A phenylalanine on a helix of the target, a plasmid stabilization system protein, stands out at this site: in the starting model, a cluster of nanobody side chains gathers around it. Every structure here is computed, and every verdict on binding comes from a prediction about the interface, not a measurement.

Target sequence: MYHVLISKKAKKFLKNLDFKRRARVLKVLETLEENPIPFRLYDMKKLEGMENAYRIRIGKLRITYELHLNDFLIKVRYIGPREGAYK

Starting nanobody: QVQLVESGGGLVQAGGSLRLSCAASGRTENVLYEGWFRQAPGKEREFVAVVWWRFGIIDYAHSVKGRFTISRDNAKNTVYLQMNSLKPEDTAVYYCAVDRKLSVTGYKVYWGQGTQVTVSS

This is the structural model for those sequences.
Amino acid sequence: MYHVLISKKAKKFLKNLDFKRRARVLKVLETLEENPIPFRLYDMKKLEGMENAYRIRIGKLRITYELHLNDFLIKVRYIGPREGAYK
Amino acid sequence: QVQLVESGGGLVQAGGSLRLSCAASGRTENVLYEGWFRQAPGKEREFVAVVWWRFGIIDYAHSVKGRFTISRDNAKNTVYLQMNSLKPEDTAVYYCAVDRKLSVTGYKVYWGQGTQVTVSS
């Protein structure tokens, strides 16, 4: 079972969301503890050019995280809108 | 099943204080959050204060920050809302809530019956 760590920036964004969307995001993060790559449950992809990094899409929001297999850790780097993410 | 019983509501003058209690019984494992919501007449139920157990996060609605404090007594399986510096705008029915994880993606929110808080000028 993995332990989820949320970056300071991502926590700040969470606290500024409405409660309903905050709950949706945190439920996804809770799922990652048991299933760190839940491709059957969520709209997600592996990020190219980064080792064990993934993005999950929740409506207009994105969660980016790193999977650290040896430490049983998931480090959530970004929670936020899609802005500036696409090229 | 989770049963939630609120107490501590009442009528109070603006500037006063109340402490709400929510005693939980039944199956209380696998909780995502627990805390307090309120509903004023003609408005939708809104978030007041919650503890996100797994993430160690305590959240307050902007309108109550600095005035309300959520806390818990684990031995009594009871969550509290200390409400200070009350304003007429805080008048509402206050509900205790627990959101339990029942399956990989299945959650259910359990609600208490509510306790009325009325803040007069």
């Amino acid at each position: 079972m993995y332990h989820v760590l949320i970056s300071k920036k991502a926590k700040k964004f969470l606290k500024n969301l409405d409660f309903k969307r905050r709950a949706r995001v945190l439920k996804v993060l809770e799922t990652l503890e048991e299933n760190p790559i839940p491709f059957r449950l969520y709209d997600m992809k592996k990020l190219e050019g980064m080792e064990n990094a993934y993005r999950i899409r929740i409506g207009k929001l994105r969660i980016t995280y790193e999977l650290h297999l040896n430490d049983f850790l998931i480090k959530v780097r970004y929670i936020g809108p899609r802005e500036g993410a696409y090229k | 099943q989770v049963q939630l019983v609120e107490s501590g509501g009442g009528l109070v003058q603006a500037g006063g204080s109340l402490r709400l209690s929510c005693a939980a019984s039944g199956r209380t494992e696998n909780v995502l959050y627990e805390g307090w919501f309120r509903q004023a007449p003609g408005k939708e139920r809104e978030f007041v204060a919650v503890v996100w157990w797994r993430f160690g996060i305590i959240d307050y609605a902007h309108s109550v920050k600095g005035r309300f404090t959520i806390s818990r007594d684990n031995a009594k399986n009871t969550v509290y809302l200390q409400m200070n510096s009350l304003k007429p705008e805080d008048t509402a029915v206050y509900y205790c809530a627990v959101d339990r994880k029942l399956s990989v993606t299945g959650y259910k929110v359990y609600w208490g019956q509510g306790t009325q808080v009325t803040v007069s000028s």

Numbering runs sequentially along each chain, with no antibody scheme. That phenylalanine is target F19, met by binder Y33, F37, F47, V50 and W52. Nearby, binder W52 and F55 cover a hydrophobic patch around target L26. Charges flank the patch: target R22 and K27 pair with binder D59 and D99, and target E30 and E33 with binder R54.

All changes are in the binder. Each variant is made from the baseline, the best design so far, and compared with it.

## Variant 1

Q: If L32Y/D59R/V104A is introduced, does predicted binding go down?

A: Yes, it drops sharply, and no reliable pose emerges. In the baseline, CDR1's L32 rests against target K27, CDR2's D59 forms a salt bridge with target R22, and CDR3's V104 hydrogen-bonds to target T31 through the backbone. Placing an arginine opposite R22 may cause repulsion, though the other changes could contribute.

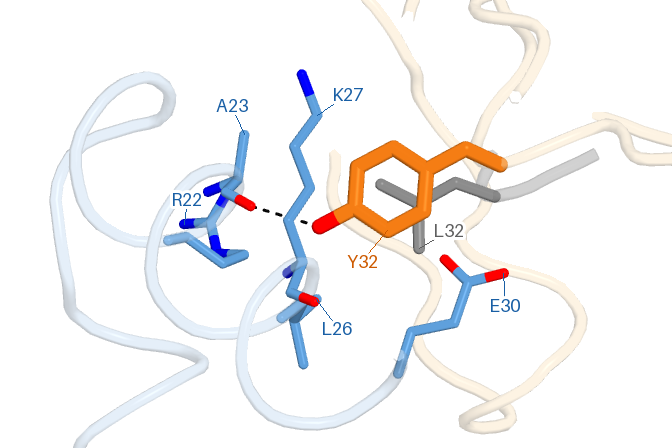
Binder L32Y near target A23, L26 and K27, with the old side chain in gray, the new one in orange and target residues in blue. Throughout, dashed lines are the polar contacts of just the one model drawn; the discussion ignores those that don't recur across predictions.

## Variant 2

Q: How does L32N/Y33V/I57V/Y107W affect the predicted favourability of binding?

A: It goes far down, leaving the pose uncertain. Baseline Y33, in CDR1, lies against target F19, while Y107, in CDR3, touches target K27 and hydrogen-bonds to target E30. Valine lacks the first ring and tryptophan the second's hydroxyl, and either loss could matter. L32N also makes a hydrophobic contact polar; I57 only grazes target K15.

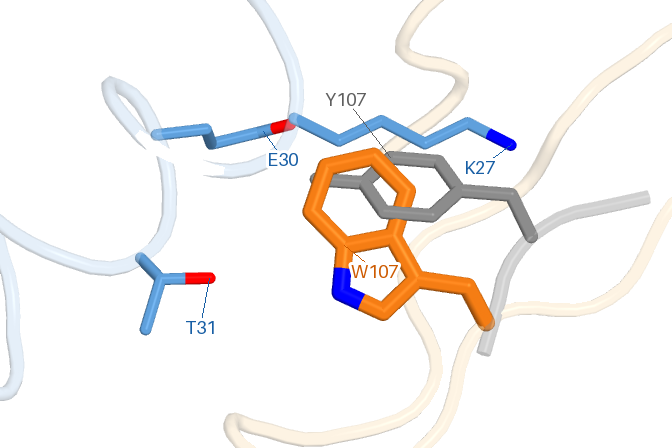
Binder Y107W beside target K27, E30 and T31.

## Variant 3

Q: Is L32F/W52F/K101R/V104I a good idea or a bad idea for binding?

A: A good idea: predicted affinity rises, and this becomes the baseline. F32 reaches target A23 and L26 as well as K27. The smaller F52 keeps target F19, A23 and L26 but lets go of R22. In CDR3, R101 adds salt bridges to target E30 and E34, and I104 adds side-chain contact with target T31.

Binder I57 also meets target L26, although D59 and Y107 lose some packing. Fuller hydrophobic coverage and better charge pairing probably help, but no one change can take the credit.

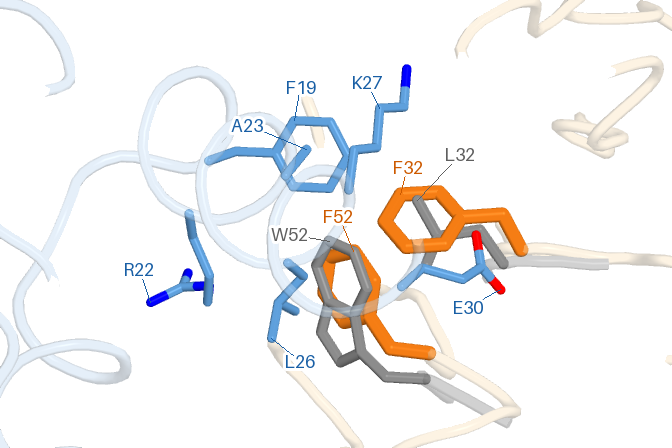
Binder W52F and L32F among target F19, R22, A23, L26 and K27.

## Variant 4

Q: Does E34M/R54K help or hurt?

A: It helps predicted binding, and both changes carry forward. K54, in CDR2, keeps the arginine's salt bridge to target E33 and now also nestles against that residue. Binder F32 gains target E30, and F52 and D59 regain packing with target R22. Binder position 34, in CDR1, has no lasting target contact before or after, so any effect there is presumably indirect.

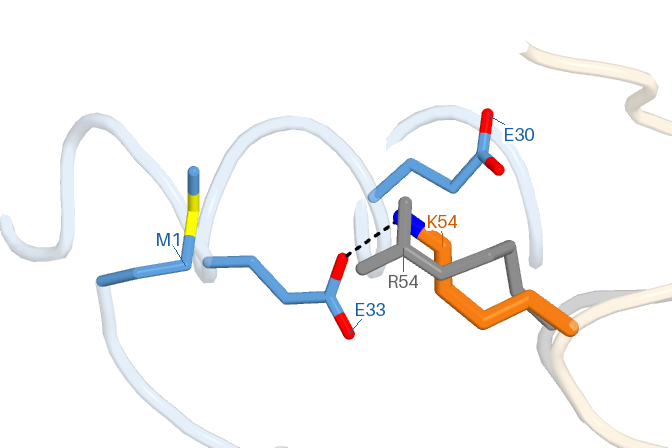
Binder R54K near target M1, E30 and E33.

## Variant 5

Q: Is F55M/Y107K bad news for binding?

A: Yes, predicted binding suffers. M55 keeps target L26, L29 and E30 but loses I6, which the phenylalanine reaches on a strand. K107 holds no consistent contact, giving up the tyrosine's hold on target K27 and E30; its charge may sit poorly near K27. Binder K54 and R101 gain salt bridges, but F52, I57 and D59 each lose packing.

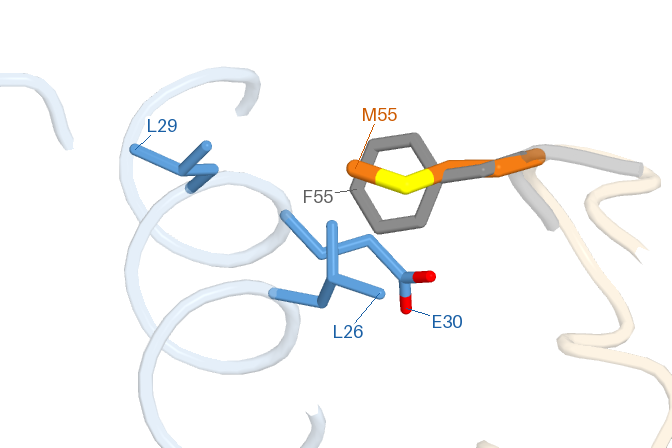
Binder F55M with target L26, L29 and E30, the old binder laid onto the new pose.

## Variant 6

Q: Does Y33S/D59L/I104V/Y107V do anything to binding at all?

A: Yes, it greatly weakens predicted binding, and the model cannot place the binder with confidence. The variant removes the rings facing target F19 and K27, the hydroxyl bonded to target E30 and the acid paired with target R22. It also shortens the side chain at target T31. Losing both tyrosines is a plausible cause.

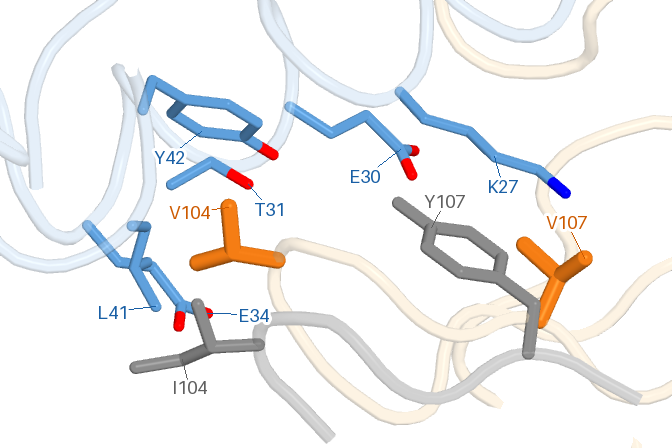
Binder I104V and Y107V near target K27, E30 and T31, the variant laid onto the earlier design's pose.

## Variant 7

Q: With Y33W/F55M, does predicted binding go down?

A: Yes, it drops. W33 still meets target F19, but M55 keeps only target I6, losing L26, L29 and E30. In variant 5, methionine covers the opposite side of this patch. That suggests a slim, flexible chain cannot span what the phenylalanine ring does.

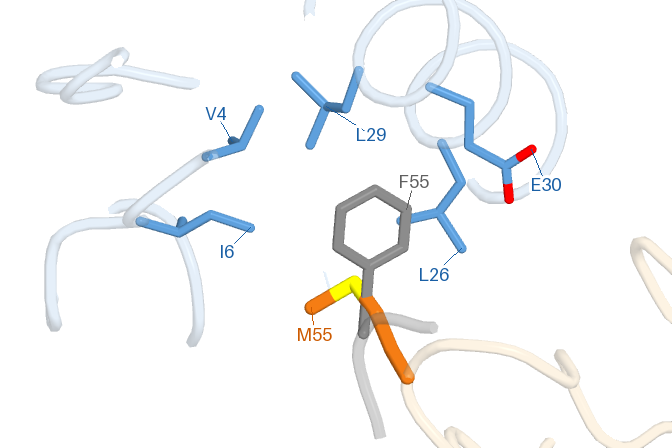
Binder F55M facing target V4, I6, L26, L29 and E30.

## Variant 8

Q: What does Y33F/F55L/D59N do to the predicted favourability of binding?

A: It goes down. F33 stays against target F19, and N59 trades the salt bridge with target R22 for a hydrogen bond. L55, however, only brushes target I6 and L26. Binder I57 shifts from target L26 to L14 and R22, and I58 gains a backbone hydrogen bond to R22. The poorly filled patch at position 55 is the likeliest cost.

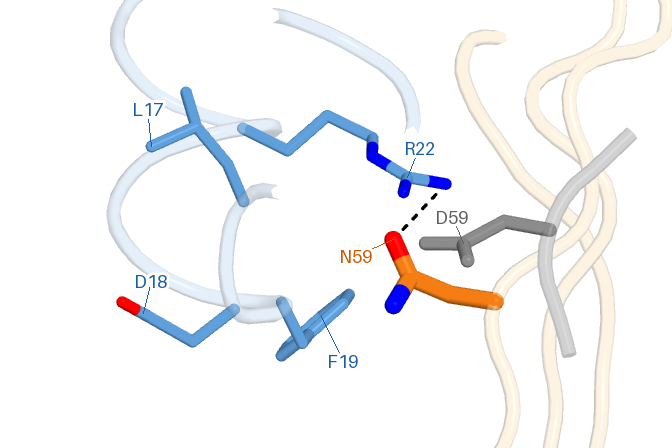
Binder D59N near target D18, F19 and R22.

## Variant 9

Q: Y33T/K54R/I57P: good idea or bad idea?

A: A bad idea; predicted binding falls steeply, with no trustworthy pose. Arginine at 54 pairs with target E33 in earlier designs, so suspicion falls on the other changes. Threonine removes the ring beside target F19, and proline replaces the isoleucine touching target L26 and may distort CDR2.

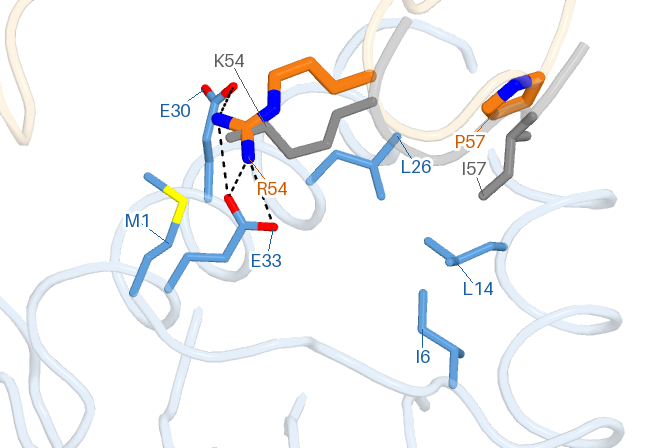
Binder K54R and I57P near target L14, L26, E30 and E33.

## Variant 10

Q: Does Y33H/D99F help or hurt?

A: It hurts predicted binding badly, and the pose is unresolved. Histidine offers target F19 a smaller, more polar ring than tyrosine. In CDR3, D99F replaces the salt bridge to target K27 with a bulky hydrophobic group that may not fit. Their effects cannot be separated.

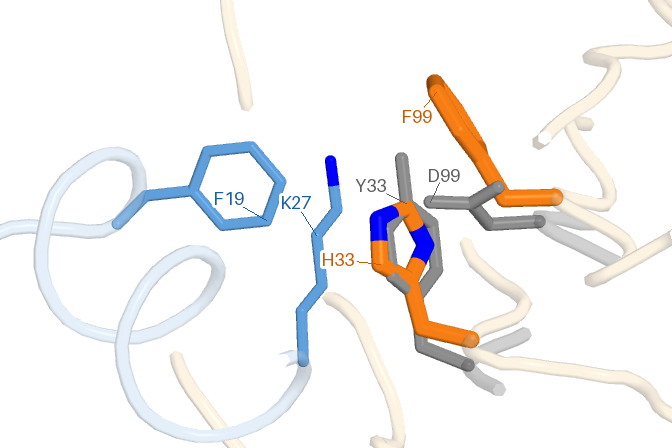
Binder Y33H and D99F with target F19 and K27.

## Variant 11

Q: Is F52L/R101H/Y107Q bad news for binding?

A: Yes, predicted binding suffers greatly, and no dependable pose is found. Baseline F52 spans target F19, R22, A23 and L26, a surface leucine probably covers less well. Histidine is shorter than R101 and mostly uncharged, a poor substitute in the salt bridge to target E34. Glutamine removes the ring lying along target K27.

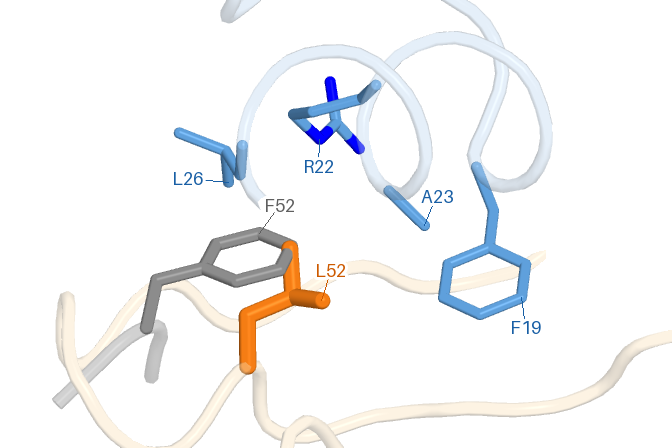
Binder F52L among target F19, R22, A23 and L26.

## Variant 12

Q: Does D59E/R101I make any difference to binding?

A: Yes, predicted binding weakens sharply, without a credible pose. D59E keeps the negative charge opposite target R22 but lengthens the side chain. R101I puts a branched hydrocarbon where arginine engages target E30 and E34. That is the more drastic chemistry, though crowding at 59 could also matter.

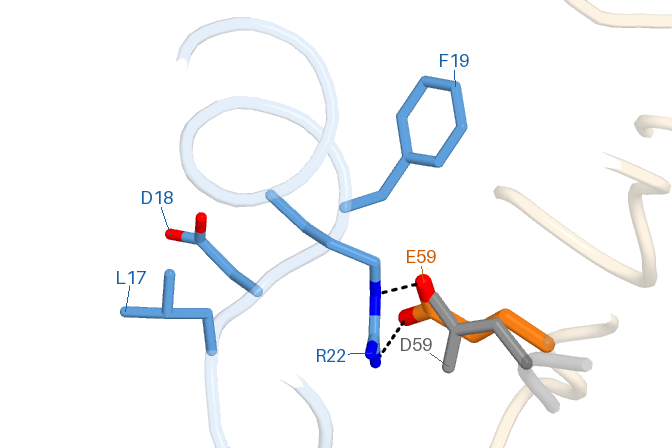
Binder D59E near target D18, F19 and R22.

## Variant 13

Q: If I58L/D59G/D99S is introduced, does predicted binding go down?

A: No, it goes up, and this becomes the baseline. The salt bridges to target R22 and K27 both disappear: G59 only grazes R22, and S99 has no persistent contact. L58, in CDR2, lightly touches target K15 and R22. Binder R101 gains a salt bridge to target E30, while R101 and I104 lose hydrogen bonds involving backbone.

The contacts do not readily explain the gain. Salt bridges can contribute little once the cost of shedding water is paid, which may be the case for these two.

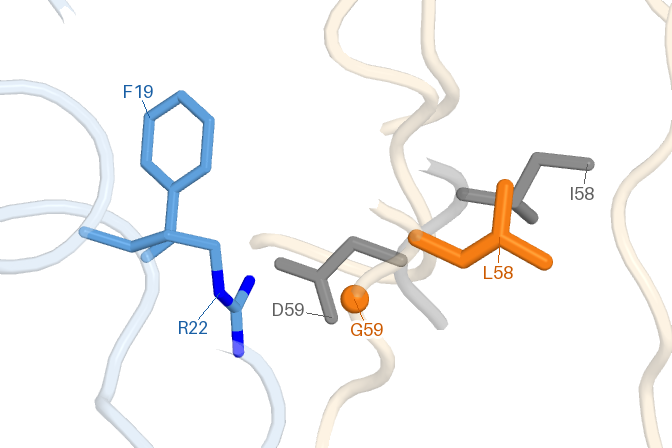
Binder D59G and I58L near target F19 and R22.

## Variant 14

Q: How does the predicted favourability of binding respond to F52Y/G59D/R101L/I104L?

A: It goes far down. Y52 keeps target A23 and L26 but loses F19 and R22, perhaps because its hydroxyl fits poorly. L101 moves to target K27, abandoning the salt bridges with E30 and E34. Binder F55 loses target I6, and Y107 its hydrogen bond to E30. The restored bridge from D59 to target R22 does not compensate, nor do L104's new contacts with target K27, T31 and L41.

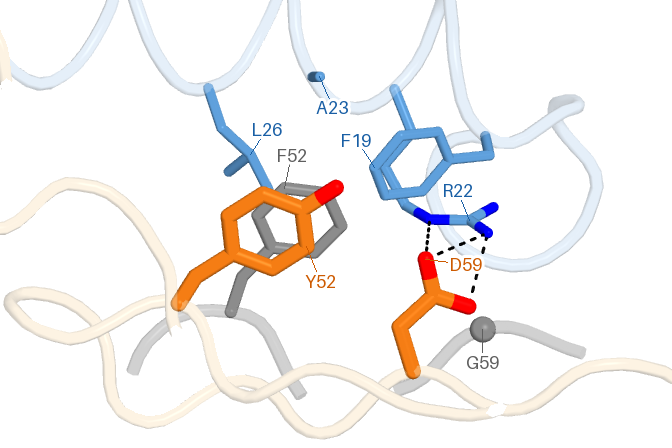
Binder F52Y and G59D with target F19, R22, A23 and L26.

## Variant 15

Q: Is Y33D/F52L a good idea or a bad idea?

A: A bad idea; predicted affinity plunges, and the binder has no settled placement. Both baseline rings touch target F19. Replacing one with an acid and the other with a smaller aliphatic group probably dismantles much of its hydrophobic enclosure.

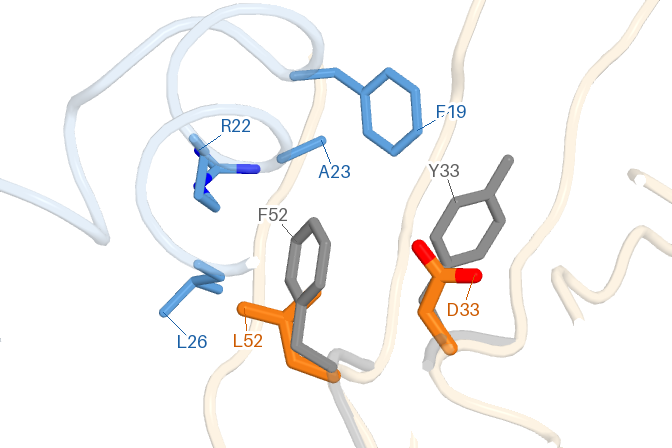
Binder F52L and Y33D around target F19, A23 and L26, the variant laid onto the earlier design's pose.

## Variant 16

Q: Does F32W/F55Y/I57T/Y107D help or hurt?

A: It hurts predicted binding greatly, with no convincing pose. Baseline F32, F55 and I57 all converge on target L26. The variant adds bulk at the first and hydroxyls at the others, which may spoil a snug, oily fit. Y107D also replaces the hydrogen-bond donor to target E30 with a like charge.

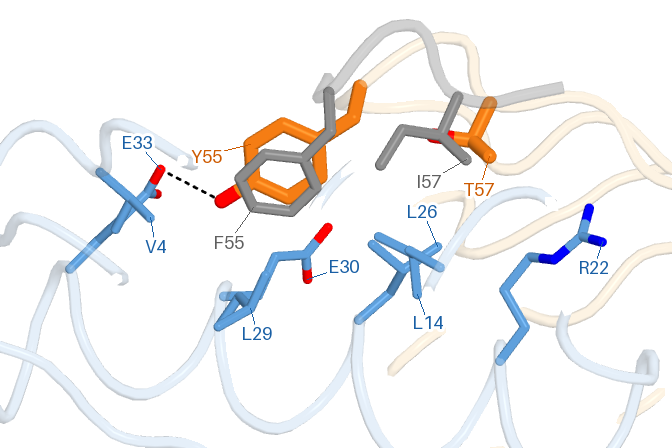
Binder F55Y and I57T near target V4, L14, L26, L29 and E30.

## Variant 17

Q: Is V50P/F52W/F55G bad news for binding?

A: Yes, predicted binding falls a long way, and the pose is in doubt. Glycine removes the whole side chain covering target V4, I6, L26, L29 and E30. Proline replaces a CDR2 valine touching target F19 and may disturb the backbone. Tryptophan at 52 is accommodated in the starting design, making it a less obvious cause.

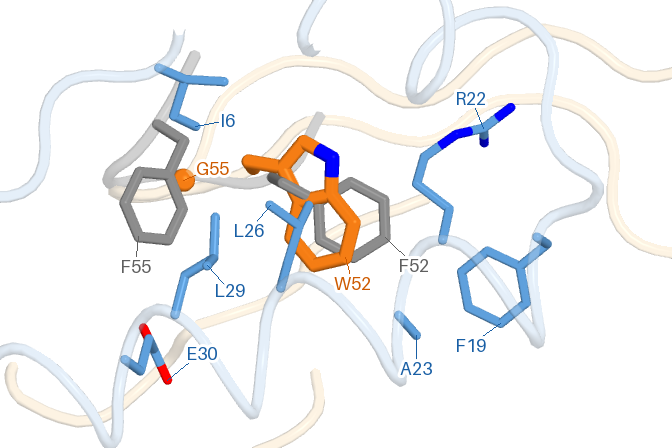
Binder F52W and F55G near target I6, F19, L26 and L29, the variant laid onto the earlier design's pose.

## Variant 18

Q: Does L58I/G59A/R101Q do anything to binding?

A: Yes, it weakens predicted binding by a wide margin. I58 just brushes target K15, and A59 gains contact with target R22. Q101 turns to hydrogen-bond with target K27, leaving E30 and E34, and binder Y107 loses its bond to E30. Extra contacts from binder K54 and I104 do not make up for this. As in variant 14, the missing positive charge at 101 is a likely cause.

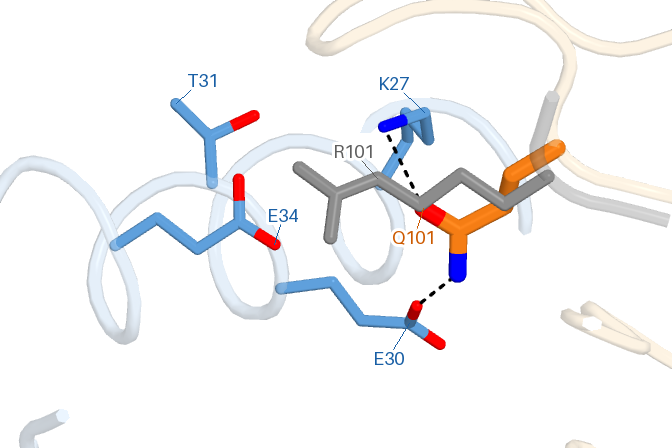
Binder R101Q near target K27, E30, T31 and E34.

## Variant 19

Q: With F32D/Y33N/F52W, does predicted binding go down?

A: Yes, it drops steeply, and no firm pose remains. Aspartate replaces a ring lying across target A23, L26, K27 and E30, bringing negative charge near both hydrophobic surface and an acid. Asparagine removes a ring from target F19, while tryptophan enlarges another there. Stripping both CDR1 aromatics probably accounts for much of the loss.

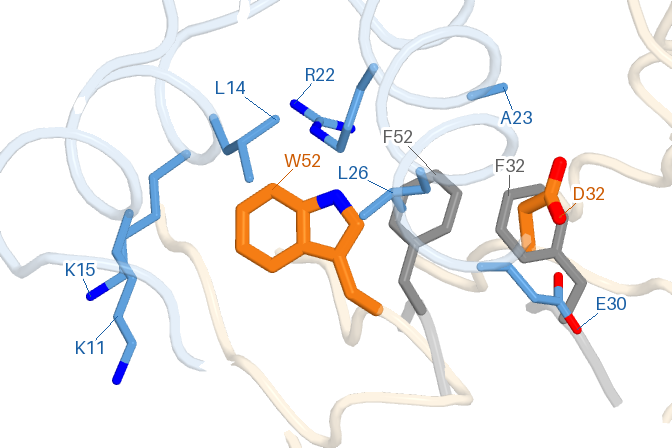
Binder F52W and F32D near target R22, A23, L26 and E30.

## What the target wants

The best design is variant 13, predicted to bind far better than the start, with a confidently modelled interface. It carries L32F/E34M/W52F/R54K/I58L/D59G/D99S/K101R/V104I.

Final nanobody: QVQLVESGGGLVQAGGSLRLSCAASGRTENVFYMGWFRQAPGKEREFVAVVFWKFGILGYAHSVKGRFTISRDNAKNTVYLQMNSLKPEDTAVYYCAVSRRLSITGYKVYWGQGTQVTVSS

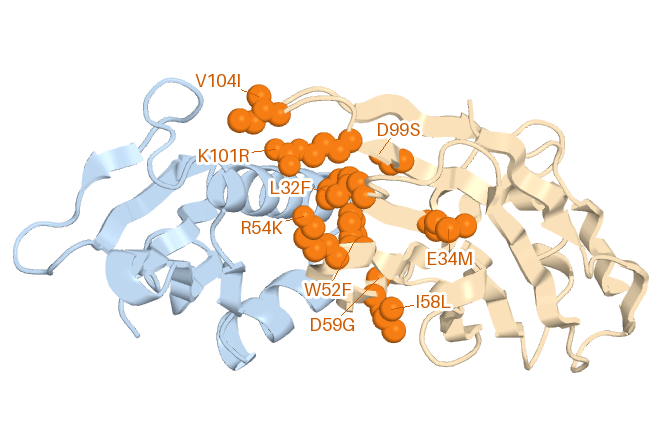
The final complex, with the target in pale blue, the binder in pale orange and side chains that differ from the start as orange spheres.

Because the changes always come in groups, preferences at single positions are inferences. The predictions favor an aromatic core. Target F19 is enclosed by binder Y33 and F52, supported by V50 and framework F37 and F47. Target L26 and its neighbours suit phenylalanines at binder 32, 52 and 55, with I57 alongside and F55 reaching across to target V4 and I6.

At the acidic edge, the predictions favor long, positive side chains: binder K54 for target E33, and R101 for target E30 and E34. Binder Y107 supplies a ring for target K27 and a hydroxyl for E30, while I104 and T105 cover target T31 and L41. Acids opposite target R22 and K27 appear dispensable, since the best design has glycine at 59 and serine at 99.

The changes to avoid, judging by the predictions, are small or polar residues at binder 33, non-aromatic ones at 52, replacement of F55 or Y107, and loss of the positive charge at 101.